The target here was an L,D-TPase catalytic domain-containing protein from Nocardioidaceae, possibly a single domain of it, and the binder was a nanobody of 116 residues. In its starting form, the nanobody could not be placed on the target with any confidence. All the structures and outcomes that follow came from computation, and none was measured in an experiment.

The target sequence: MSGTTSLPPDSGEGRRIVFSEGQQRVWLVDDAGKVVRTYLVSGSLTDNLFEGTYEVFSRSRHAIGIDDSGTMEYFVRFTHGTGGAAIGFHTIPVDDGKPVQTRAELGTPQSHGCIRQARRDAIALWDFAPVGTTVVVTA

The starting nanobody: EVQLVESGGGLVQAGGSLRLSCAASGSISRIQDMGWYRQAPGKQRVVVASITNDGTADYSNSVKGRFTISRDNAKNTVYLQMNSLKPEDTAVYYCWLLDVRNRAYWGQGTQVTVSS

Predicted complex (target, then binder):
């Protein structure tokens, strides 16, 4: 049994982002199947992102949270929640100059849909993931 | 309420061109990104292109070099110029927009059919 940073089985092939809801972890996987980066994230507190294969469809350097309460950077979107809000990867949101969670809390669910990342990891994913990049969501 | 209306779809022979338009109406001063996706019958949707409010475009590999996305912010309209069309481009094309609060809106779609 490999360590906790091992790529989940049956997580697709080829160049892709893999997000595990159970592990709260992302892997960036290159064309050769090599994991080039892996890191803890904070996804949704609720079961509103289904397992499956998606594609990045939009990216924004700056974005505002649904309720006007916070901002985030490096938003890479790949699907939509049941209410129509886009779901994707971005930095830990900042509200009134204060992060909405700590970096130490990455690895546990914290959001209402999107996947929160440390800033350095959000930038790496952004550079990895132009429009059309495959995103695989696993358990 | 925001409404999106696509136009410009139709039947065209392979190698031909079409220009799609999608106009957003309603209270729309808060548009961030606009774009297109497409879905052929029995197939998964395919991302086509997106464009930011400052004009930065991104394309999927399947259309890069053949399709051009543009927008007219004064008219809240996004366009898709489709050149060198192939039968594989046959699909319903949907425009979408994201407001600055990351809420998504979609049009009802316009059919594009490329005959061989």
């Amino acid at each position: 049994m490999s360590g906790t940073t091992s790529l989940p089985p049956d997580s697709g092939e080829g160049r892709r982002i893999v997000f595990s809801e159970g592990q709260q972890r992302v892997w960036l996987v290159d064309d050769a199947g090599k994991v080039v980066r892996t890191y803890l994230v904070s996804g949704s507190l609720t079961d509103n992102l289904f397992e499956g294969t998606y594609e990045v469809f939009s990216r924004s350097r700056h974005a505002i949270g649904i309720d006007d309460s916070g901002t985030m950077e490096y938003f890479v979107r790949f699907t939509h929640g049941t209410g129509g809000a886009a779901i994707g990867f971005h930095t830990i949101p900042v509200d009134d100059g204060k992060p909405v969670q700590t970096r130490a809390e990455l690895g546990t669910p914290q959001s209402h849909g999107c996947i929160r990342q440390a800033r350095r990891d959000a930038i790496a994913l952004w550079d990895f993931a132009p429009v059309g990049t495959t995103v695989v969501v696993t358990a | 309420e925001v409404q999106l209306v696509e136009s410009g779809g139709g039947l065209v022979q392979a190698g031909g061109s079409l220009r799609l338009s999608c106009a957003a109406s309603g209270s729309i001063s808060r548009i961030q990104d606009m774009g297109w996706y497409r879905q052929a019958p029995g197939k998964q949707r395919v991302v086509v292109a997106s464009i930011t409010n400052d004009g930065t475009a991104d394309y999927s590999n399947s259309v890069k070099g053949r399709f051009t996305i543009s927008r007219d912010n004064a008219k809240n309209t996004v366009y898709l110029q489709m050149n060198s069309l192939k039968p594989e481009d046959t699909a319903v094309y949907y425009c979408w927009l994201l407001d600055v609060r990351n809420r998504a809106y979609w049009g009802q779609g316009t059919q594009v059919t490329v005959s061989s």

Residues are numbered sequentially along each chain, without an antibody numbering scheme. Every edit was made to the nanobody, and each design was compared with the best so far, the working design.

## Y59L

The first edit replaced a CDR2 tyrosine, which had no reliable contacts, with leucine. It was predicted to be tolerated, without gain, and was set aside. The leucine grazed the target's V131, apparently too lightly to matter.

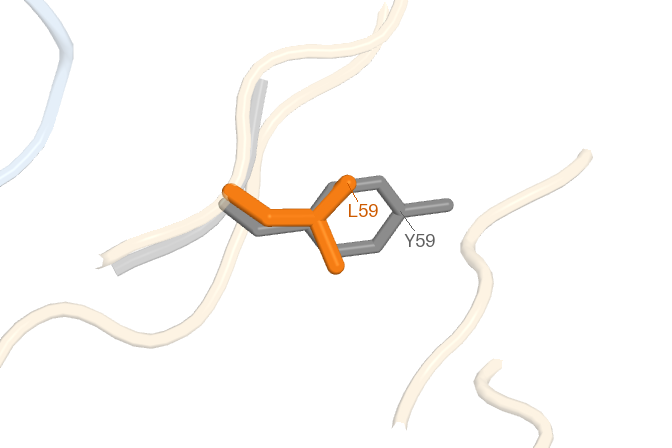
Y59L is shown with no target residue near enough to draw; in the close-ups, old side chains are gray, new ones orange and target residues blue. Each close-up shows one of several predicted models, with close polar atoms joined by dashes; only those that persist from model to model count as bonds in the text.

## Q32R, D33T and N102D

Next, Q32R and D33T in CDR1 came together with N102D in CDR3, all at positions without known partners. This design underperformed in silico. It still had no trustworthy placement, so contacts could not explain the loss, nor could any one edit be blamed.

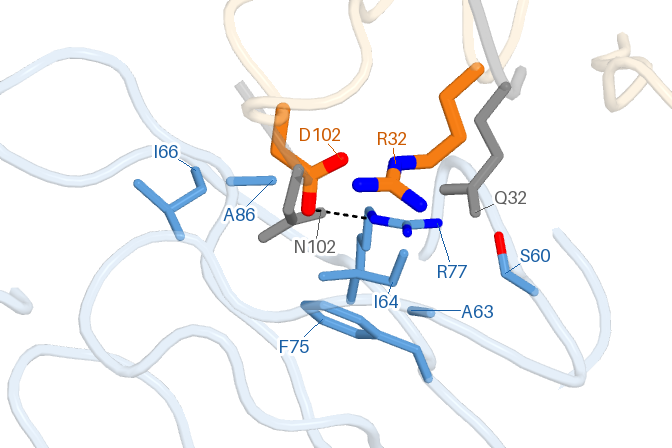
N102D and Q32R appear with target S60, A63, I64, I66, F75, R77 and A86.

## N102H

The same unplaced CDR3 asparagine was then changed alone, to histidine. The edit was computed to be unfavorable, and no dependable binding mode emerged to show why.

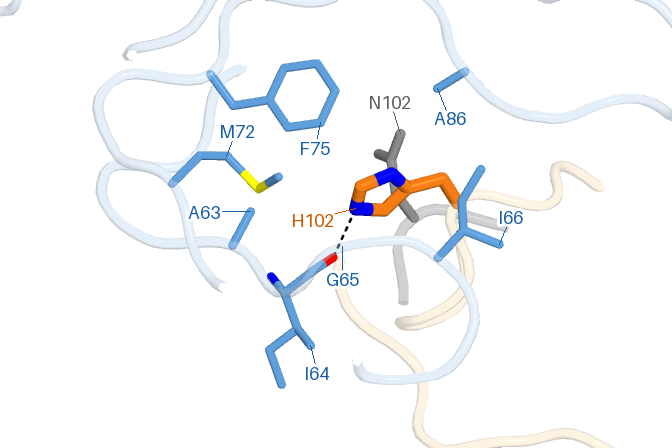
N102H is drawn beside target residues including A63, I64, F75 and A86.

## N102R

Arginine offered a long, positively charged replacement for that asparagine. N102R was predicted to weaken binding. Again the complex was too uncertain to suggest a cause.

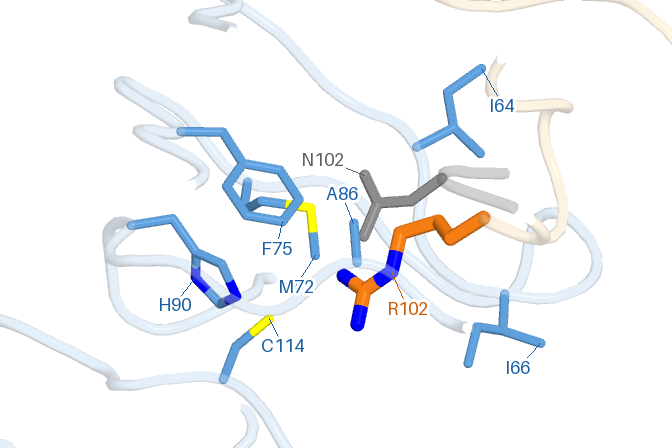
N102R is shown with target residues including I64, I66, F75 and A86.

## Y59I

Back in CDR2, the tyrosine, still without a firm partner, became a branched isoleucine. Predicted binding was essentially unchanged. The placement stayed unresolved, and the starting nanobody remained the working design.

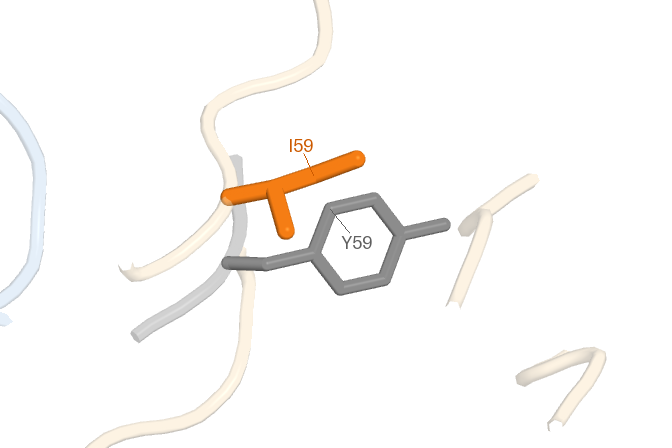
Y59I appears with no target residue close enough to be drawn.

## D58E

This edit lengthened a CDR2 aspartate, with no established contacts, by one methylene group while keeping its charge. D58E was predicted to stabilize the complex greatly, and it became the working design.

The nanobody now sat in a defined position, with its E58 forming a salt bridge to the target's R59 and lying against the target's V131. The extra reach probably let the carboxylate meet the arginine while the carbon chain covered the valine.

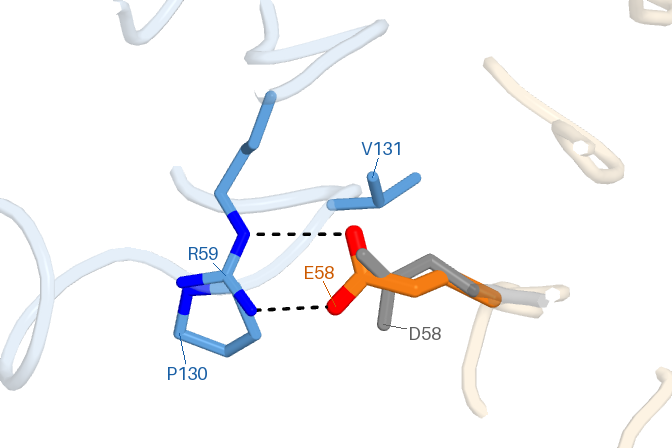
D58E is shown with target R59, P130 and V131.

## T52S, Y59W and L98F

In CDR2, T52 had brushed target R59, and the nanobody's Y59 had brushed target V131. In CDR3, L98 had rested against target F57 and R77. These became serine, tryptophan and phenylalanine, respectively.

The combination was predicted to be severely damaging, and the defined placement vanished. A bulkier ring may have crowded the interface, but the three edits could not be separated.

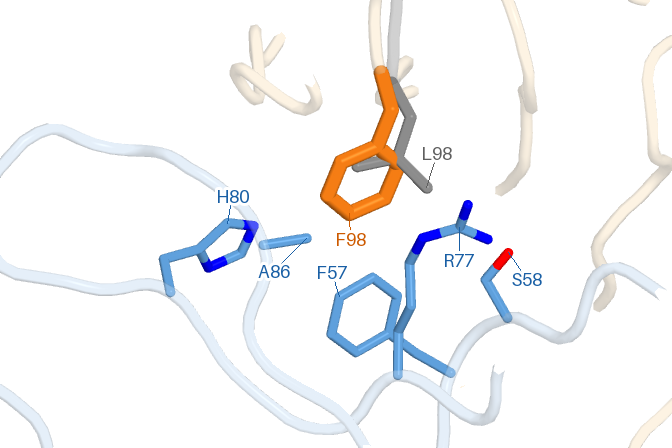
L98F is drawn with target F57, S58, R77, H80 and A86.

## R101W

Tryptophan replaced a CDR3 arginine that had formed a salt bridge with target D67. The design performed about equally in silico and was not kept. W101 settled against target I66, while the nanobody's L98 lost contact with target F57. The new hydrophobic contact may simply have offset what was given up.

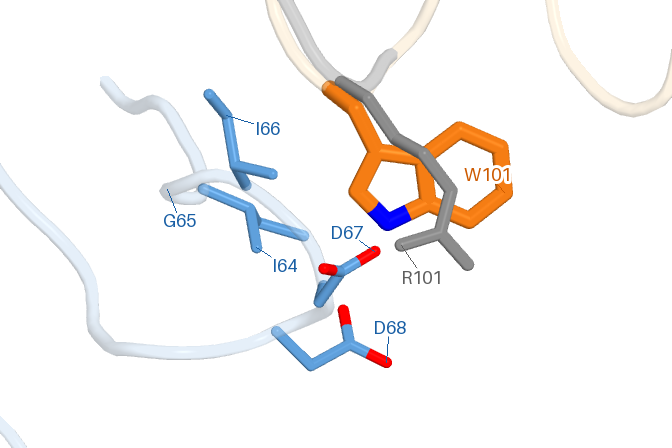
R101W appears with target I64, G65, I66, D67 and D68.

## R30G, T56I and A104G

Neither R30 in CDR1 nor T56 in CDR2 had touched the target consistently, whereas A104 in CDR3 had made a backbone-to-backbone hydrogen bond with target G84. They became glycine, isoleucine and glycine. This design outperformed the working design in silico, and all three edits were carried forward.

G30 and I56 still had no lasting partners, G104 kept the backbone bond, and the nanobody's Q32 lost a hydrogen bond to target S60. Those contacts did not explain the gain. Glycine might have eased a loop's conformation, but no edit could be credited individually.

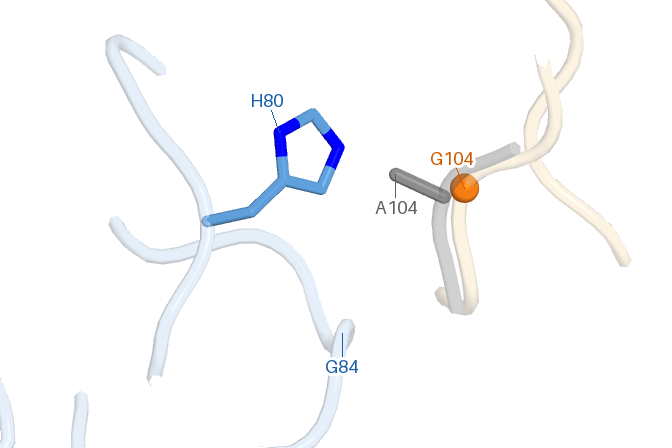
A104G is shown with target H80 and G84.

## N102W

By now the CDR3 asparagine lay against target F75 and A86, hydrogen bonding to R77 and to the A86 backbone. Replacing it with tryptophan was predicted to strengthen binding, and N102W joined the working design.

The indole packed against target A63, F75 and R77. W102 also hydrogen bonded to the I64 backbone and preserved the main-chain pairing with A86. Elsewhere, the nanobody's Q32 and D33 lost hydrogen bonds to target R77 and S60, respectively, and its W96 left target S58.

A broad, mostly nonpolar ring with a hydrogen-bond donor seemed to suit this patch. Histidine and arginine offer less nonpolar surface, although they were tried before the nanobody had a defined placement, so the comparison was imperfect.

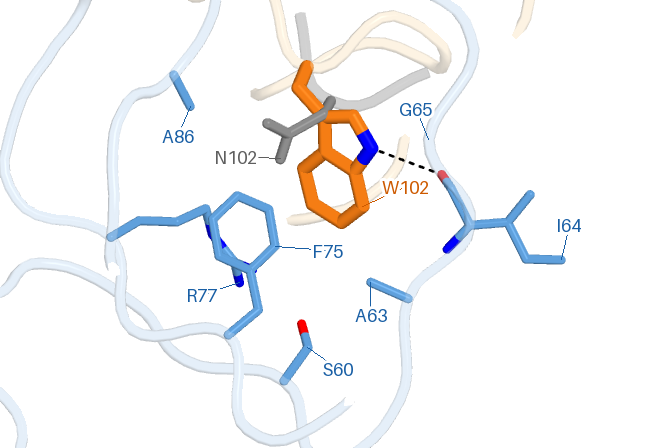
N102W is drawn with target residues including A63, I64, F75, R77 and A86.

## S50L, R101S and G104S

S50 in CDR2, which had leaned on target S58, became leucine. Serines replaced two CDR3 residues: R101, now only skimming target I66 and A85, and G104, backbone-bonded to target G84. Together, these edits were computed to be highly unfavorable.

L50 only grazed target R59, S101 kept the same light contacts, and S104 traded the G84 bond for packing and hydrogen bonding with target H80. The nanobody's D33 let go of target S58, and its framework V47 let go of target E55. New hydrogen bonds from its Q32, D33 and Y37 apparently could not compensate for this shifted fit, whichever edit caused it.

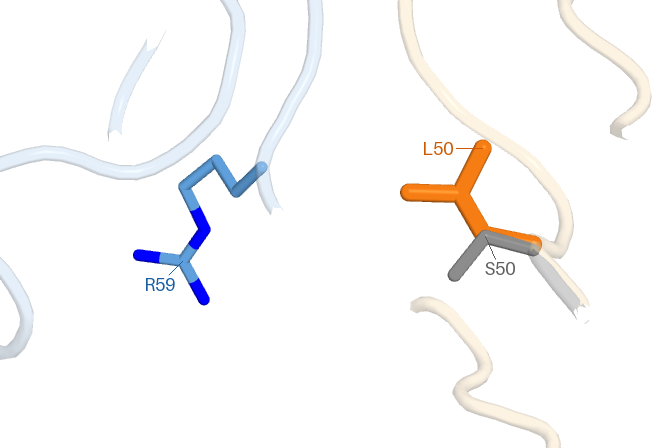
S50L is shown with target R59, with the old binder laid onto the new pose.

## W96E, L98S and R103K

Within CDR3, W96 had covered target F57, and L98 had touched F57, R77, H80 and A86. R103 had lain against target G84 and hydrogen bonded to the G83 backbone. They became glutamate, serine and lysine.

This design was predicted to destabilize the complex sharply, leaving no reliable placement. Stripping the hydrophobic cover from target F57 was a plausible cause, though the lysine could have contributed.

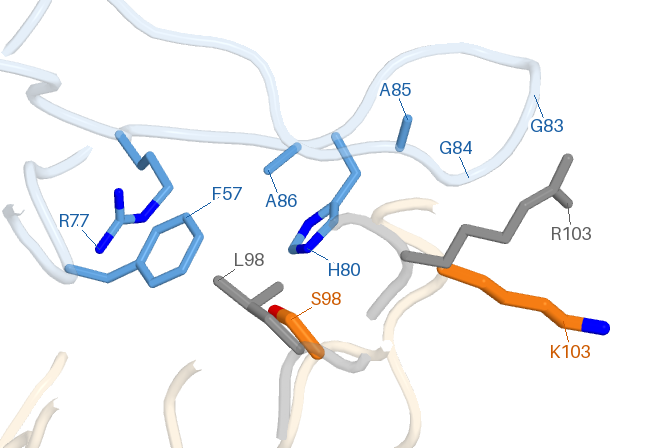
L98S and R103K are overlaid on the earlier pose, with target residues including F57, R77, H80, G83 and G84.

## V100M

A CDR3 valine that had rested on target I66 was exchanged for a longer, more flexible methionine. The edit was computed to be roughly neutral and was not adopted. M100 held no consistent contact, while the nanobody's W96 regained target S58. The valine's contact therefore looked dispensable.

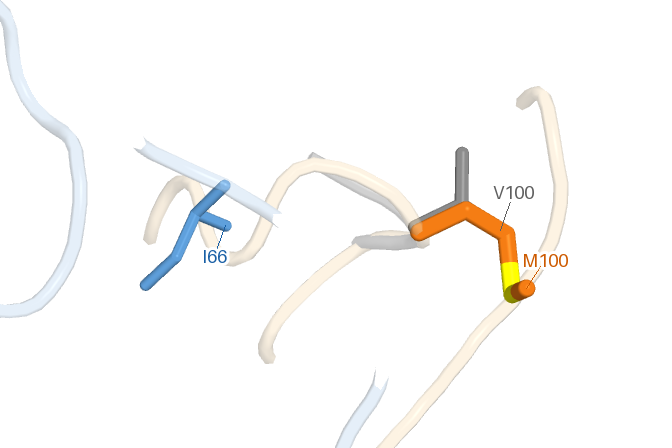
V100M appears with target I66.

## D33F

In CDR1, D33 had formed a salt bridge with target R77 and a hydrogen bond with target S58. Phenylalanine in its place was predicted to weaken binding drastically, and the nanobody could no longer be positioned reliably. A bulky, uncharged ring can supply neither interaction, so the site probably depended on a small, acidic side chain.

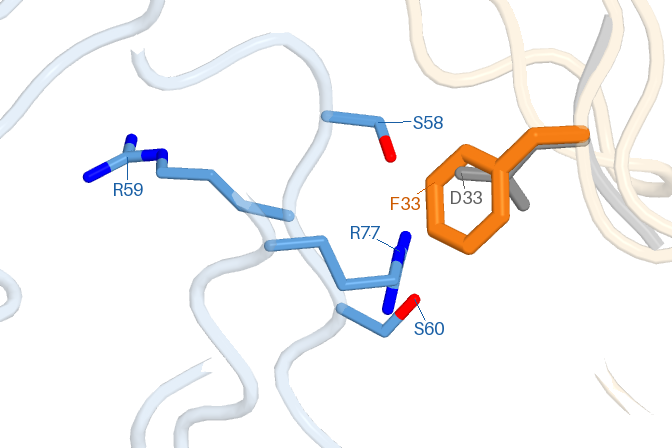
D33F is overlaid on the earlier pose, with target S58, R59, S60 and R77.

## G104S

Here serine alone replaced the CDR3 glycine whose backbone had paired with target G84. The design underperformed by a wide margin in silico.

S104 again packed against target H80 and hydrogen bonded to it, losing the G84 pairing. The nanobody's framework W106 lost its own contact with H80, although its E58 gained packing against target R59. Since both alanine and glycine had kept the backbone bond, the serine hydroxyl probably drew the loop into a poorer arrangement. This edit alone might have accounted for much of the loss with S50L, R101S and G104S.

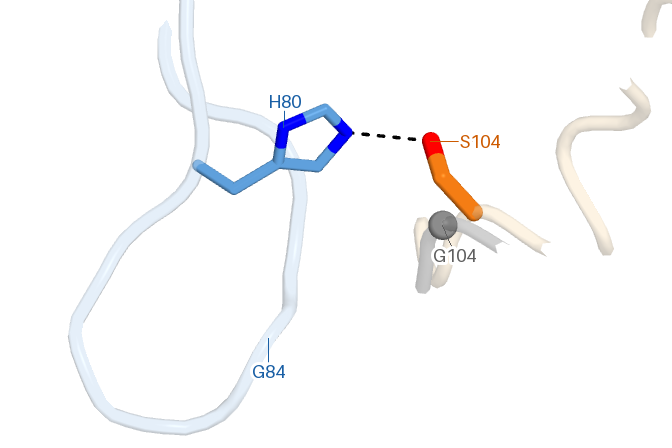
G104S is shown with target H80 and G84.

## What this target wants

The best design overall carried R30G, T56I, D58E, N102W and A104G. It far outperformed the starting nanobody in silico, with a confidently modelled interface.

Its sequence: EVQLVESGGGLVQAGGSLRLSCAASGSISGIQDMGWYRQAPGKQRVVVASITNDGIAEYSNSVKGRFTISRDNAKNTVYLQMNSLKPEDTAVYYCWLLDVRWRGYWGQGTQVTVSS

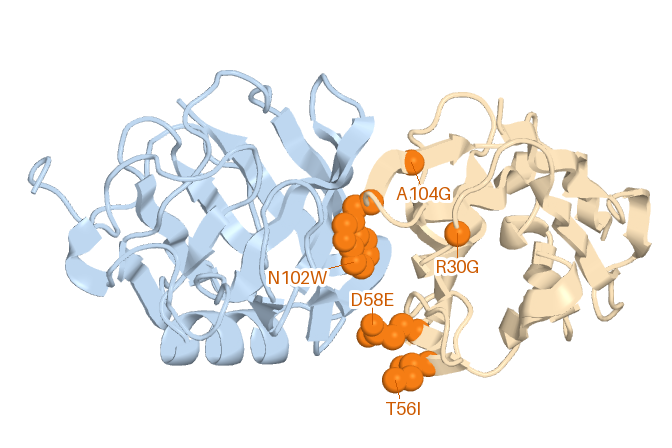
The whole final complex is shown with the target pale blue, the binder pale orange and side chains that differ from the start as orange spheres.

The predictions favored acidic nanobody residues facing the target's arginines: glutamate at 58 to reach R59, and aspartate at 33 for R77 and S58. They also favored tryptophan at 102, against target A63, F75 and R77, and a CDR3 backbone paired with target A86 and G84, with glycine at 104.

Hydrophobic nanobody side chains completed the modelled interface, though their individual contributions were not isolated. V47, W96 and L98 gathered around target F57, and L98 and W106 met target H80. Nanobody positions 59, 100 and 101 accepted some single substitutions with little predicted effect.

The predictions argued against phenylalanine at 33, serine at 104, and the combined edits that either enlarged L98 or made W96 and L98 polar. On this target, they favored preserving the charge pairs and backbone pairing while filling the patch beside target F75.